# A nanobody against a PRC-barrel domain-containing protein, mutation by mutation

The starting design was a 123-residue nanobody, modelled with its three CDRs and part of its framework against a PRC-barrel domain-containing protein from the Terrabacteria group.

Target sequence: MTTTTTTHPDATGPVLRLRPPRPVARTRGSLHILDVRDDLSRISRANGEIVGYVDRIDVAGGPAFRARRFVPAERRFVALPSVWSADDAVDMLRF

Starting nanobody: QLQLVESGGGLVQPGGSLRLSCEASGFIFGITGDGWYRQAPGKQRELVAFILSPSFIYYADSVKGRFTISRDNAKNTVYLQMNSLRPEDTAIYYCAKYIWSSSSGPGDANTYWGKGTPVTVSS

Predicted starting complex, target first:
């Protein structure tokens, strides 16, 4: 089968598909995830405490995801190892 | 200069166990994290387990319940206990050490890699 790719119906929809940002929290385990940009999510506990961020890094082979966690004892963020799934990066922040 | 030496790989039958070790030598200052990665032929290198502290341990979904990362700070050694091994666990396993110090950039770690130790799970 050759690539007979029709244009996705939504690709020819309204000229502007702008939606106002919504504070839609999704969850993974005990963590709340807020997508603040296409490539950045803020991760918090149920009480609102911000634990860190996950960003998407576009590389050859597809997107990679990196969590950055605030370490209070060191008063700085640390970038944790990159992984191939956003949910896996979020899982690194559950501690 | 920090050097990492892996050991413990080899050939094992499905359902078997192996314990990988990664011994670090050299100066280590700052916050440290330790990870085990694996790379099968034709696949991307993937994070298998990562430990920052006894209360900060991550596992990939594919190994949860079967693999355990631990470390012995007195020996500067990190372990990966691999139980209930499956053929899909066949890969070269690499240890990595992340060091966040005042000499590294903000938020970034200096990352050090071992040479890798092969693990083959086959009947």
């Amino acid at each position: 089968m050759t690539t007979t790719t029709t244009t996705h119906p939504d690709a020819t929809g309204p000229v502007l598909r702008l939606r106002p940002p919504r504070p839609v929290a999704r969850t993974r385990g005990s963590l709340h995830i807020l997508d603040v940009r296409d490539d950045l999510s803020r991760i918090s506990r149920a009480n609102g405490e911000i634990v860190g961020y996950v960003d998407r890094i576009d590389v050859a082979g597809g997107p990679a995801f990196r969590a950055r966690r605030f370490v209070p004892a060191e008063r700085r963020f640390v970038a944790l190892p990159s992984v191939w799934s956003a949910d896996d990066a979020v899982d690194m922040l559950r501690f | 200069q920090l050097q990492l030496v892996e050991s413990g790989g080899g050939l094992v039958q499905p359902g078997g166990s192996l314990r990988l070790s990664c011994e670090a030598s050299g100066f280590i200052f700052g916050i440290t994290g330790d990870g085990w990665y694996r790379q099968a032929p034709g696949k991307q290198r993937e994070l298998v387990a990562f430990i920052l502290s006894p209360s900060f341990i991550y596992y990939a979904d594919s190994v949860k319940g079967r693999f355990t990362i631990s470390r012995d700070n007195a020996k500067n050694t990190v372990y990966l206990q691999m139980n209930s091994l499956r053929p899909e666990d066949t890969a070269i396993y690499y240890c990595a050490k992340y060091i966040w110090s005042s000499s590294s950039g903000p938020g970034d770690a200096n990352t050090y890699w071992g040479k890798g130790t092969p693990v083959t799970v086959s009947s």

All structures here were computed, so every effect on binding is a prediction, not a measurement. Numbering runs sequentially along each chain, not by an antibody scheme.

The nanobody gathered Leu47, Phe50 and Tyr98 around Pro81, in a target loop. Its CDR2 residues Phe50, Phe56 and Tyr58 covered a largely nonpolar patch that included target Leu80, Met92 and Phe95. In CDR3, the backbones of Trp100 and Gly107 hydrogen-bonded to target strand residues Arg76 and Ala79, while Ile31 of CDR1 rested on target Glu74. Each trial was built on and compared with the reference, the best design up to that point.

## 1. p.Phe56Arg/p.Tyr98Arg

Binder Phe56 lay against target Arg69, Leu80 and Phe95, and binder Tyr98 against target Pro81. Carrying arginine at both positions, the nanobody fell far short of the reference in predicted binding. It could not be placed reliably on the target. Charged groups probably suited these mostly nonpolar contacts poorly, though the trial did not separate the mutations.

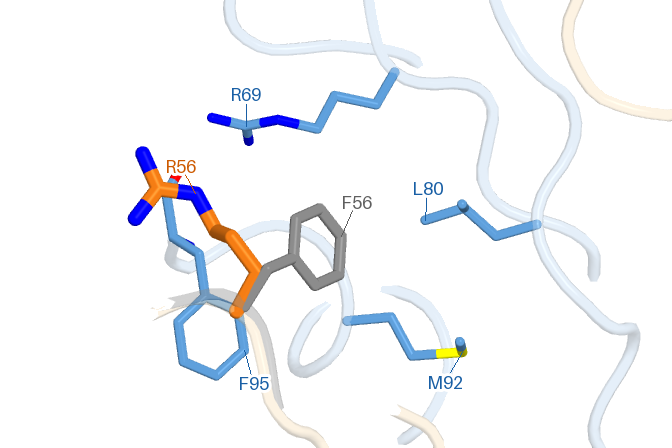
The p.Phe56Arg site overlaid on the reference pose, with the old side chain gray, the new one orange, and target Arg69, Leu80, Met92 and Phe95 blue. Only one of the repeated predictions is pictured each time, with dashes for its possible hydrogen bonds; only those that persist from model to model count as bonds in the text.

## 2. p.Ile31His

Ile31 supplied the contact between CDR1 and target Glu74. Were the binder to take histidine here, the expected result would be weaker binding. No trustworthy pose emerged, but a polar ring may have been a poor substitute for compact aliphatic packing.

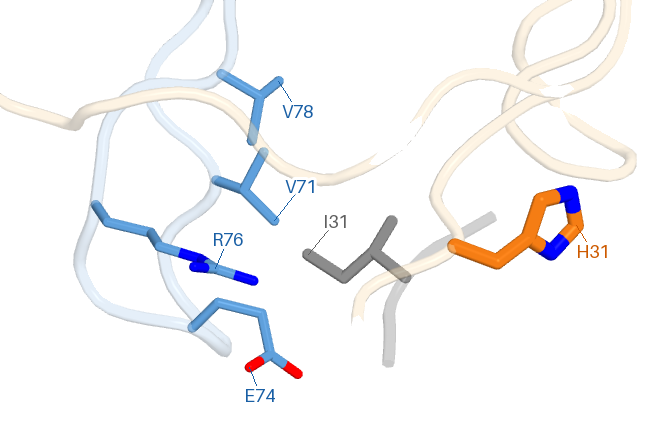
The p.Ile31His variant on the reference pose, beside target Val71, Glu74, Arg76 and Val78.

## 3. p.Phe56Leu

The ring of binder Phe56 spanned target Arg69, Leu80 and Phe95. Swapping in leucine left predicted binding about equally good. Leucine kept Arg69 and Phe95 but no longer reached Leu80, suggesting that the ring was dispensable. The reference kept phenylalanine.

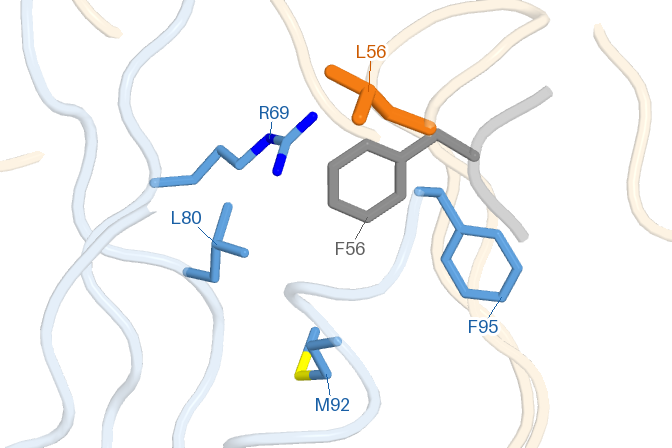
The p.Phe56Leu site with target Arg69, Leu80, Met92 and Phe95.

## 4. p.Ile99Val

Ile99 in CDR3 had no lasting contact with the target. The p.Ile99Val variant was predicted to engage about as strongly as the reference and was not retained. Valine also stayed clear of the target, so the missing carbon presumably mattered little.

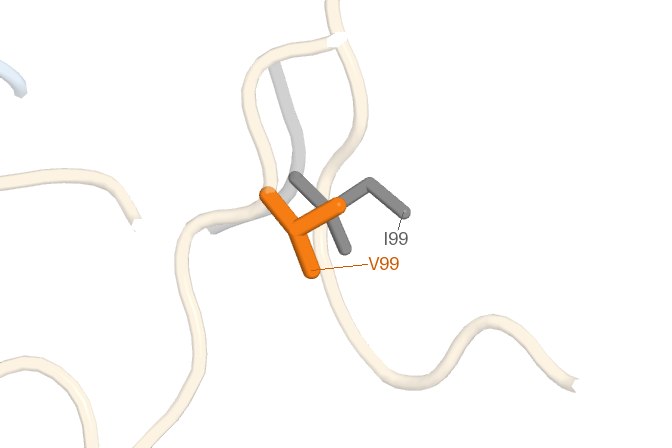
The p.Ile99Val site, with no target residue near enough to draw.

## 5. p.Ser101Asp

Ser101 in CDR3 only grazed target Arg76. Computed binding for p.Ser101Asp was essentially unaltered, and serine stayed. Aspartate also just brushed the arginine, apparently too loosely for the opposite charges to form a useful pair.

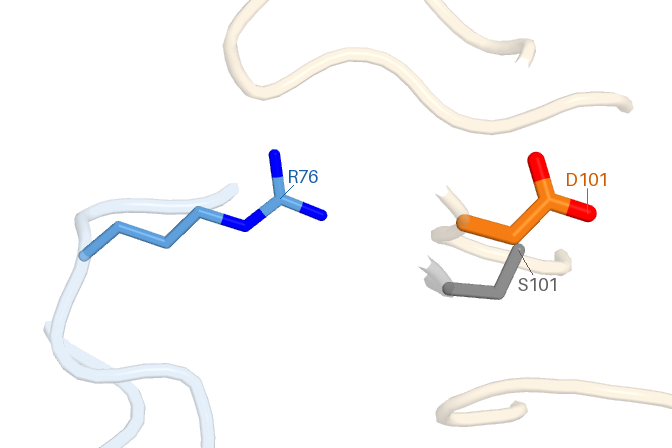
The p.Ser101Asp site beside target Arg76.

## 6. p.Tyr98Ile

Tyr98 in CDR3 leaned on target Pro81. With isoleucine there, the binder underperformed the reference in predicted binding, and its pose was uncertain. Aromatic faces stack well on proline rings, an arrangement that a shorter, branched side chain probably could not reproduce.

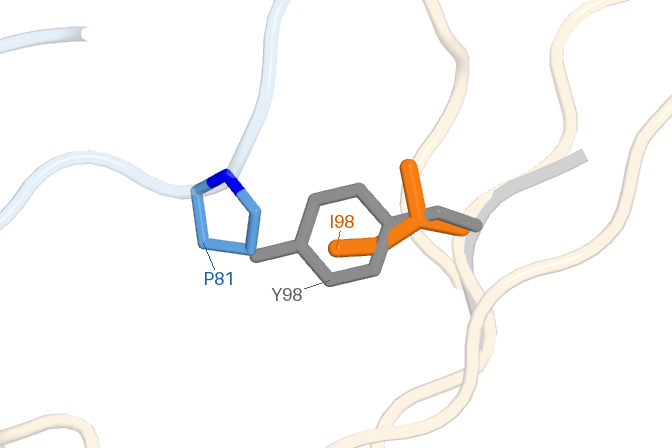
The p.Tyr98Ile variant on the reference pose, next to target Pro81.

## 7. p.Trp100Ile

Binder Trp100 covered target Val78 and hydrogen-bonded through its backbone to target Arg76. Were isoleucine to replace it, binding would be expected to weaken. The model gave no dependable placement; the broad indole may have been needed to seat CDR3 against the target strand.

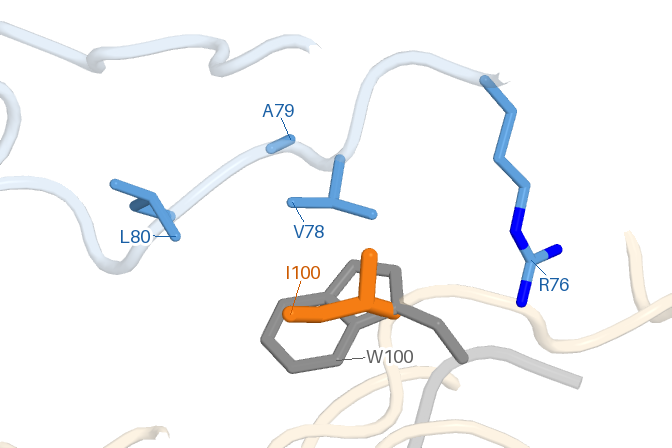
The p.Trp100Ile variant on the reference pose, with target Arg76, Val78, Ala79 and Leu80.

## 8. p.Phe56Tyr/p.Tyr58Trp

In CDR2, Phe56 touched target Arg69, Leu80 and Phe95, and Tyr58 touched target Asp91 and Met92. Swapping in both larger aromatics left predicted binding much the same, and neither was kept.

Tyr56 gained a hydrogen bond to Arg69 but lost Leu80. Trp58 extended to target Val83 and Asp88, hydrogen-bonding to the latter's backbone. These gains may merely have offset the lost packing and the cost of stripping water from polar groups.

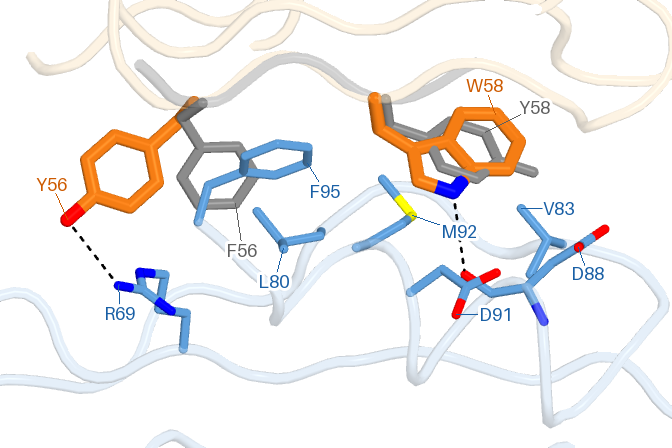
The p.Phe56Tyr/p.Tyr58Trp pair with target Arg69, Leu80, Val83, Asp88, Asp91, Met92 and Phe95.

## 9. p.Ser55Leu

Ser55 in CDR2 made only glancing contact with target Phe95. The leucine variant engaged the target about as strongly as the reference in the model and was set aside. Its contact remained marginal, so the added nonpolar surface probably went unused.

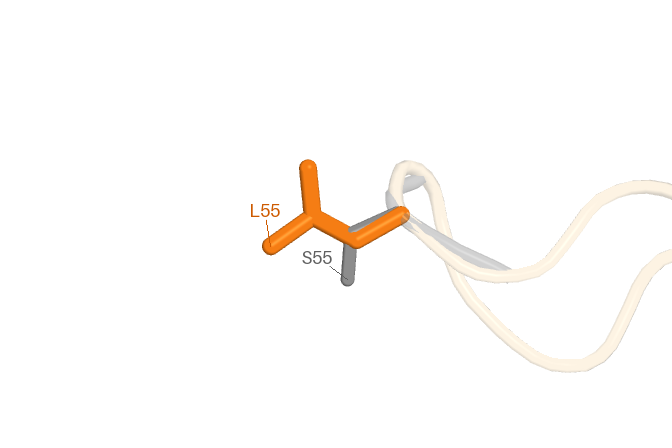
The p.Ser55Leu site, with no target residue within drawing distance.

## 10. p.Phe50Tyr

Binder Phe50 sat among target Leu80, Pro81 and Met92. The computation for p.Phe50Tyr returned weaker binding, without a convincing pose. The only addition was a hydroxyl, which probably lacked room or a hydrogen-bond partner in this nonpolar cluster.

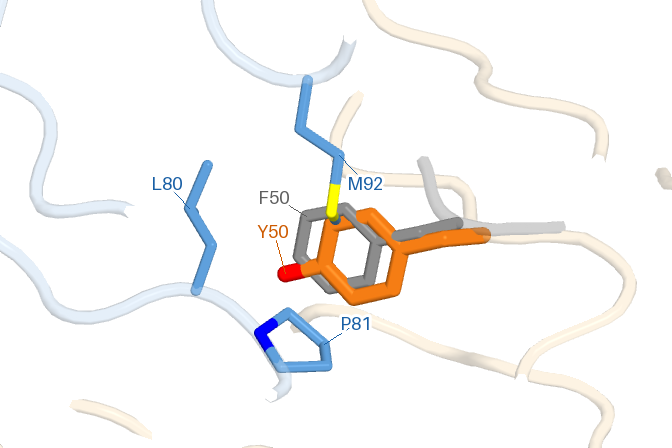
The p.Phe50Tyr site among target Leu80, Pro81 and Met92.

## 11. p.Phe50Thr/p.Ile57Leu

Binder Phe50 nestled against target Leu80, Pro81 and Met92, whereas binder Ile57 scarcely reached target Phe95. Carrying both mutations, the nanobody fell far below the reference in predicted binding and had no well-defined pose. Losing the central ring seemed the likelier cause, although neither mutation was tested alone. The starting design remained the reference.

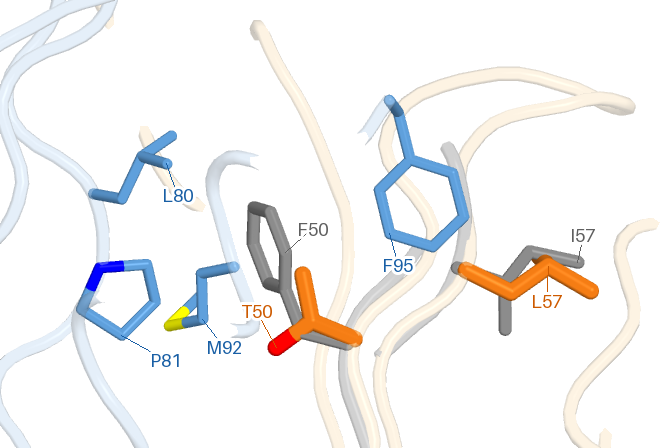
The p.Phe50Thr/p.Ile57Leu variant on the reference pose, with target Leu80, Pro81, Met92 and Phe95.

## 12. p.Gly107Glu

Gly107 in CDR3 shared a backbone-to-backbone hydrogen bond with target Ala79. Were it to become glutamate, the predicted result would be improved binding. This variant became the reference.

Glu107 preserved that bond, formed a salt bridge with target Arg68 and lay against target Phe77. Target Arg76 also gained packing from binder Ile31 and hydrogen bonds from the backbones of binder Gly105 and Pro106. Glutamate plausibly suited the site by offering methylenes to the ring and a carboxylate to Arg68.

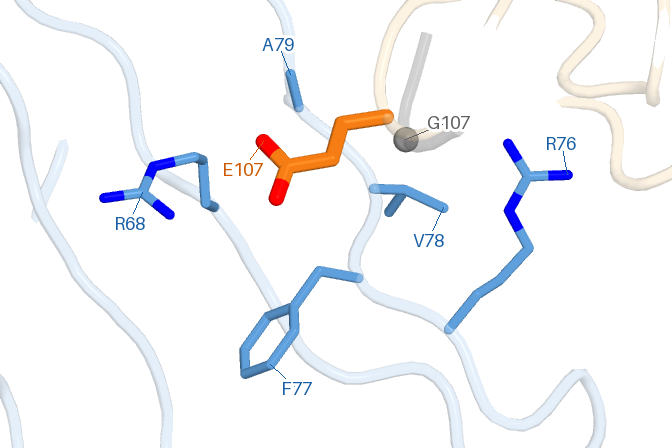
The p.Gly107Glu site with target Arg68, Arg76, Phe77, Val78 and Ala79.

## 13. p.Pro106Ser

Binder Pro106 now held target Arg76 through a backbone hydrogen bond. Swapping in serine gave a stronger predicted binder, which was carried forward as the reference.

Ser106 kept the bond. Arg76 gained another from the backbone of binder Ser101, while losing its contacts with binder Ile31 and Gly105. Removing proline's constraint may have let CDR3 settle better, but the contacts alone did not explain the gain.

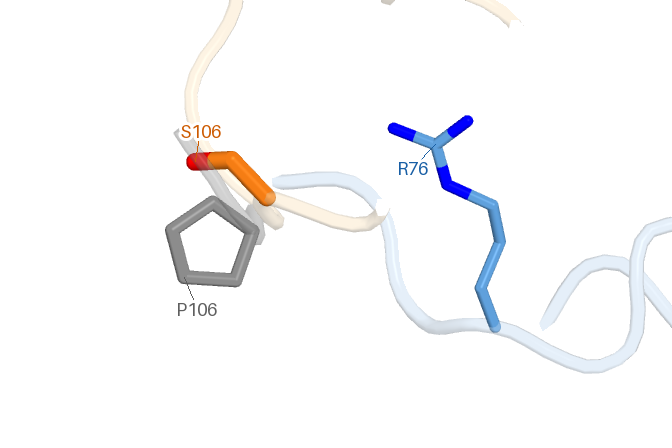
The p.Pro106Ser site beside target Arg76.

## 14. p.Ser101Asp

In this reference, the backbone of binder Ser101 hydrogen-bonded to target Arg76. The aspartate variant was predicted to bind about as strongly and was not adopted. The bond persisted, consistent with a main-chain interaction that either side chain could support.

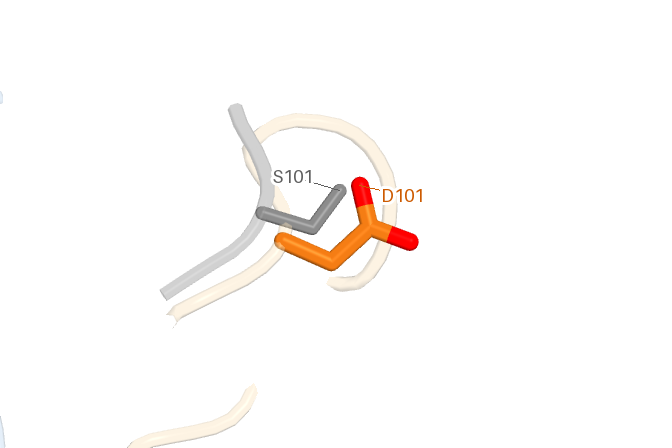
The p.Ser101Asp site, with no target residue close enough to show.

## 15. p.Trp100Thr

Binder Trp100 now lay across target Val78 and Leu80. Computed binding for p.Trp100Thr was much weaker, with no reliable pose to inspect. Taken with the isoleucine result, this suggested that the site needed a broad nonpolar face, which small, polar threonine was even less able to provide.

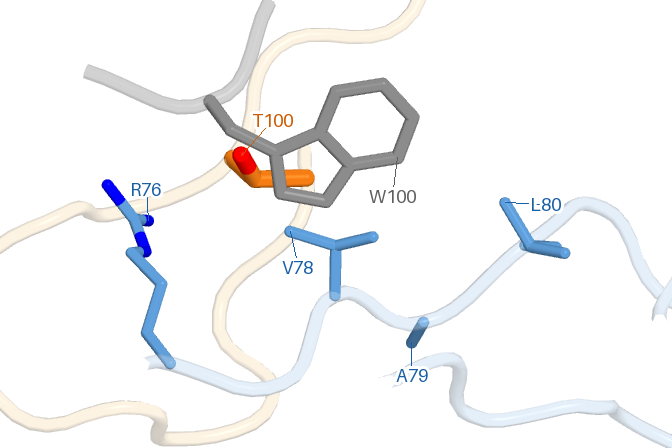
The p.Trp100Thr variant on the reference pose, with target Arg76, Val78, Ala79 and Leu80.

## 16. p.Leu52Phe/p.Phe56Ser

In CDR2, Leu52 had no consistent target contact, while Phe56 covered target Arg69, Leu80 and Phe95. Carrying both mutations, the binder far outperformed the reference in predicted binding and replaced it.

Phe52 took over Arg69 and Leu80 and added target Val78. Ser56 touched target Met92 and hydrogen-bonded to its backbone. Binder Ser55 gained hydrogen bonds with target Arg94, and binder Ile31 reached target Val71. In the framework, Gln44 lost its packing and Arg45 its backbone hydrogen bond with target Trp84, and Leu47 released target Val83.

The smaller residue at 56 may have made room for a better-placed ring at 52, but neither mutation could be credited separately.

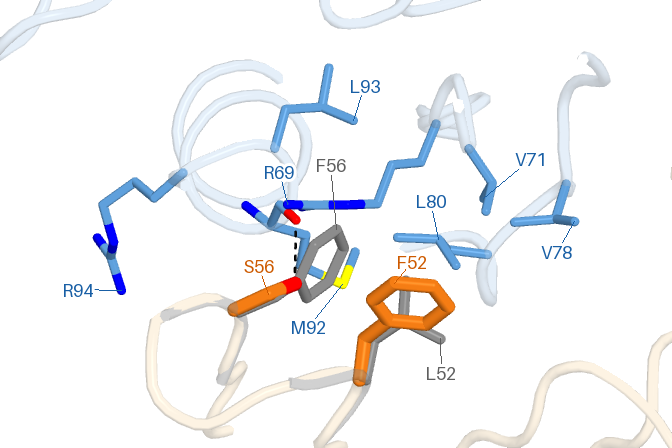
The p.Leu52Phe/p.Phe56Ser pair, with the old binder laid onto the new pose, beside target Arg69, Val71, Val78, Leu80, Met92, Leu93 and Arg94.

## 17. p.Phe50Tyr/p.Glu107Trp

Binder Phe50 still contacted target Leu80, Pro81 and Met92, and binder Glu107 engaged target Arg68, Phe77 and Ala79. Were both to change, the expected result would be a large loss of binding. The pose was unresolved. Tyrosine had already been unfavorable alone, and tryptophan could not form the salt bridge, so both may have contributed.

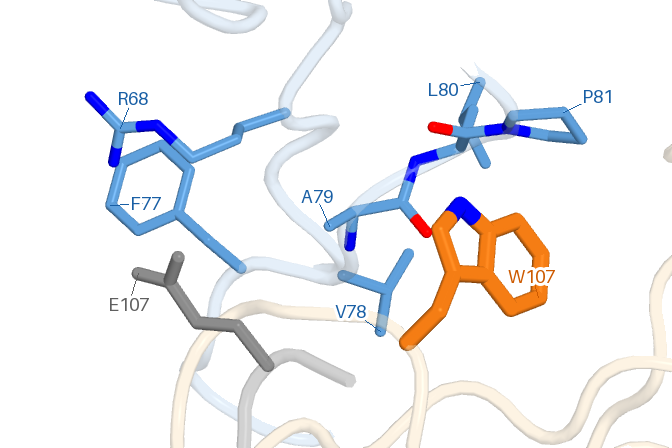
The p.Glu107Trp site overlaid on the reference pose, with target Arg68, Phe77, Val78, Ala79, Leu80 and Pro81.

## 18. p.Ile31Trp

Binder Ile31 rested on target Val71 and Glu74. Swapping in tryptophan left a much weaker predicted binder, so isoleucine stayed. Trp31 touched the same residues, leaving the loss unexplained by contacts. As with histidine, a rigid ring may have fitted poorly.

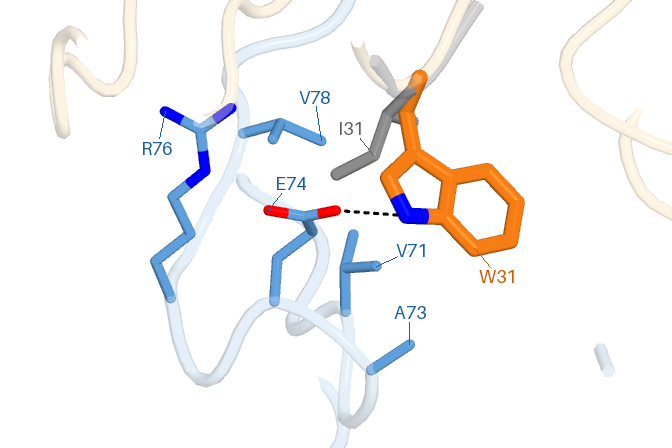
The p.Ile31Trp site with target Val71, Ala73, Glu74, Arg76 and Val78.

## The resulting design and the target's preferences

The best design came from trial 16 and carried p.Leu52Phe/p.Phe56Ser/p.Pro106Ser/p.Gly107Glu. It was predicted to bind far better than the start, with a confidently modelled interface.

Final nanobody: QLQLVESGGGLVQPGGSLRLSCEASGFIFGITGDGWYRQAPGKQRELVAFIFSPSSIYYADSVKGRFTISRDNAKNTVYLQMNSLRPEDTAIYYCAKYIWSSSSGSEDANTYWGKGTPVTVSS

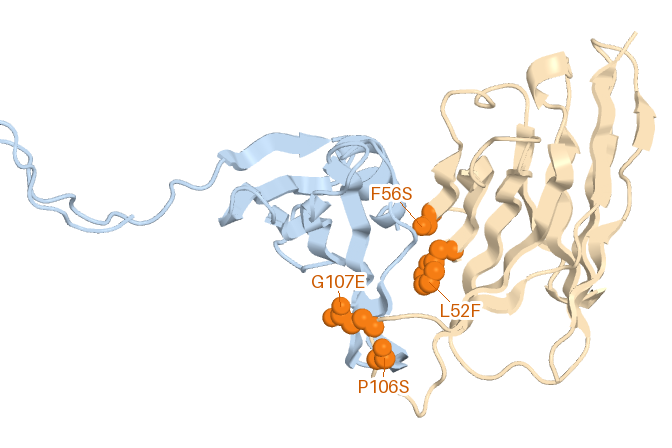
The final complex, with the target pale blue, the binder pale orange and side chains that differ from the start as orange spheres.

The predictions favored aromatic cover over the target's nonpolar Val78, Leu80, Pro81 and Met92. On the binder, that meant phenylalanine at 50, tyrosine at 98, tryptophan at 100, and phenylalanine at 52 paired with serine at 56. Around this core, they favored compact isoleucine at 31, glutamate at 107 facing target Arg68, and serine at 106, with the CDR3 backbone bonded to target Arg76 and Ala79.

The mutations tried at binder positions 55, 99 and 101 made little predicted difference, as did enlarging 56 and 58 together. The models argued against adding a hydroxyl at 50, shrinking the aromatics at 98 or 100, and placing a ring at 31. On the evidence of paired mutations only, they also disfavored threonine at 50, arginines at 56 and 98, and tryptophan at 107.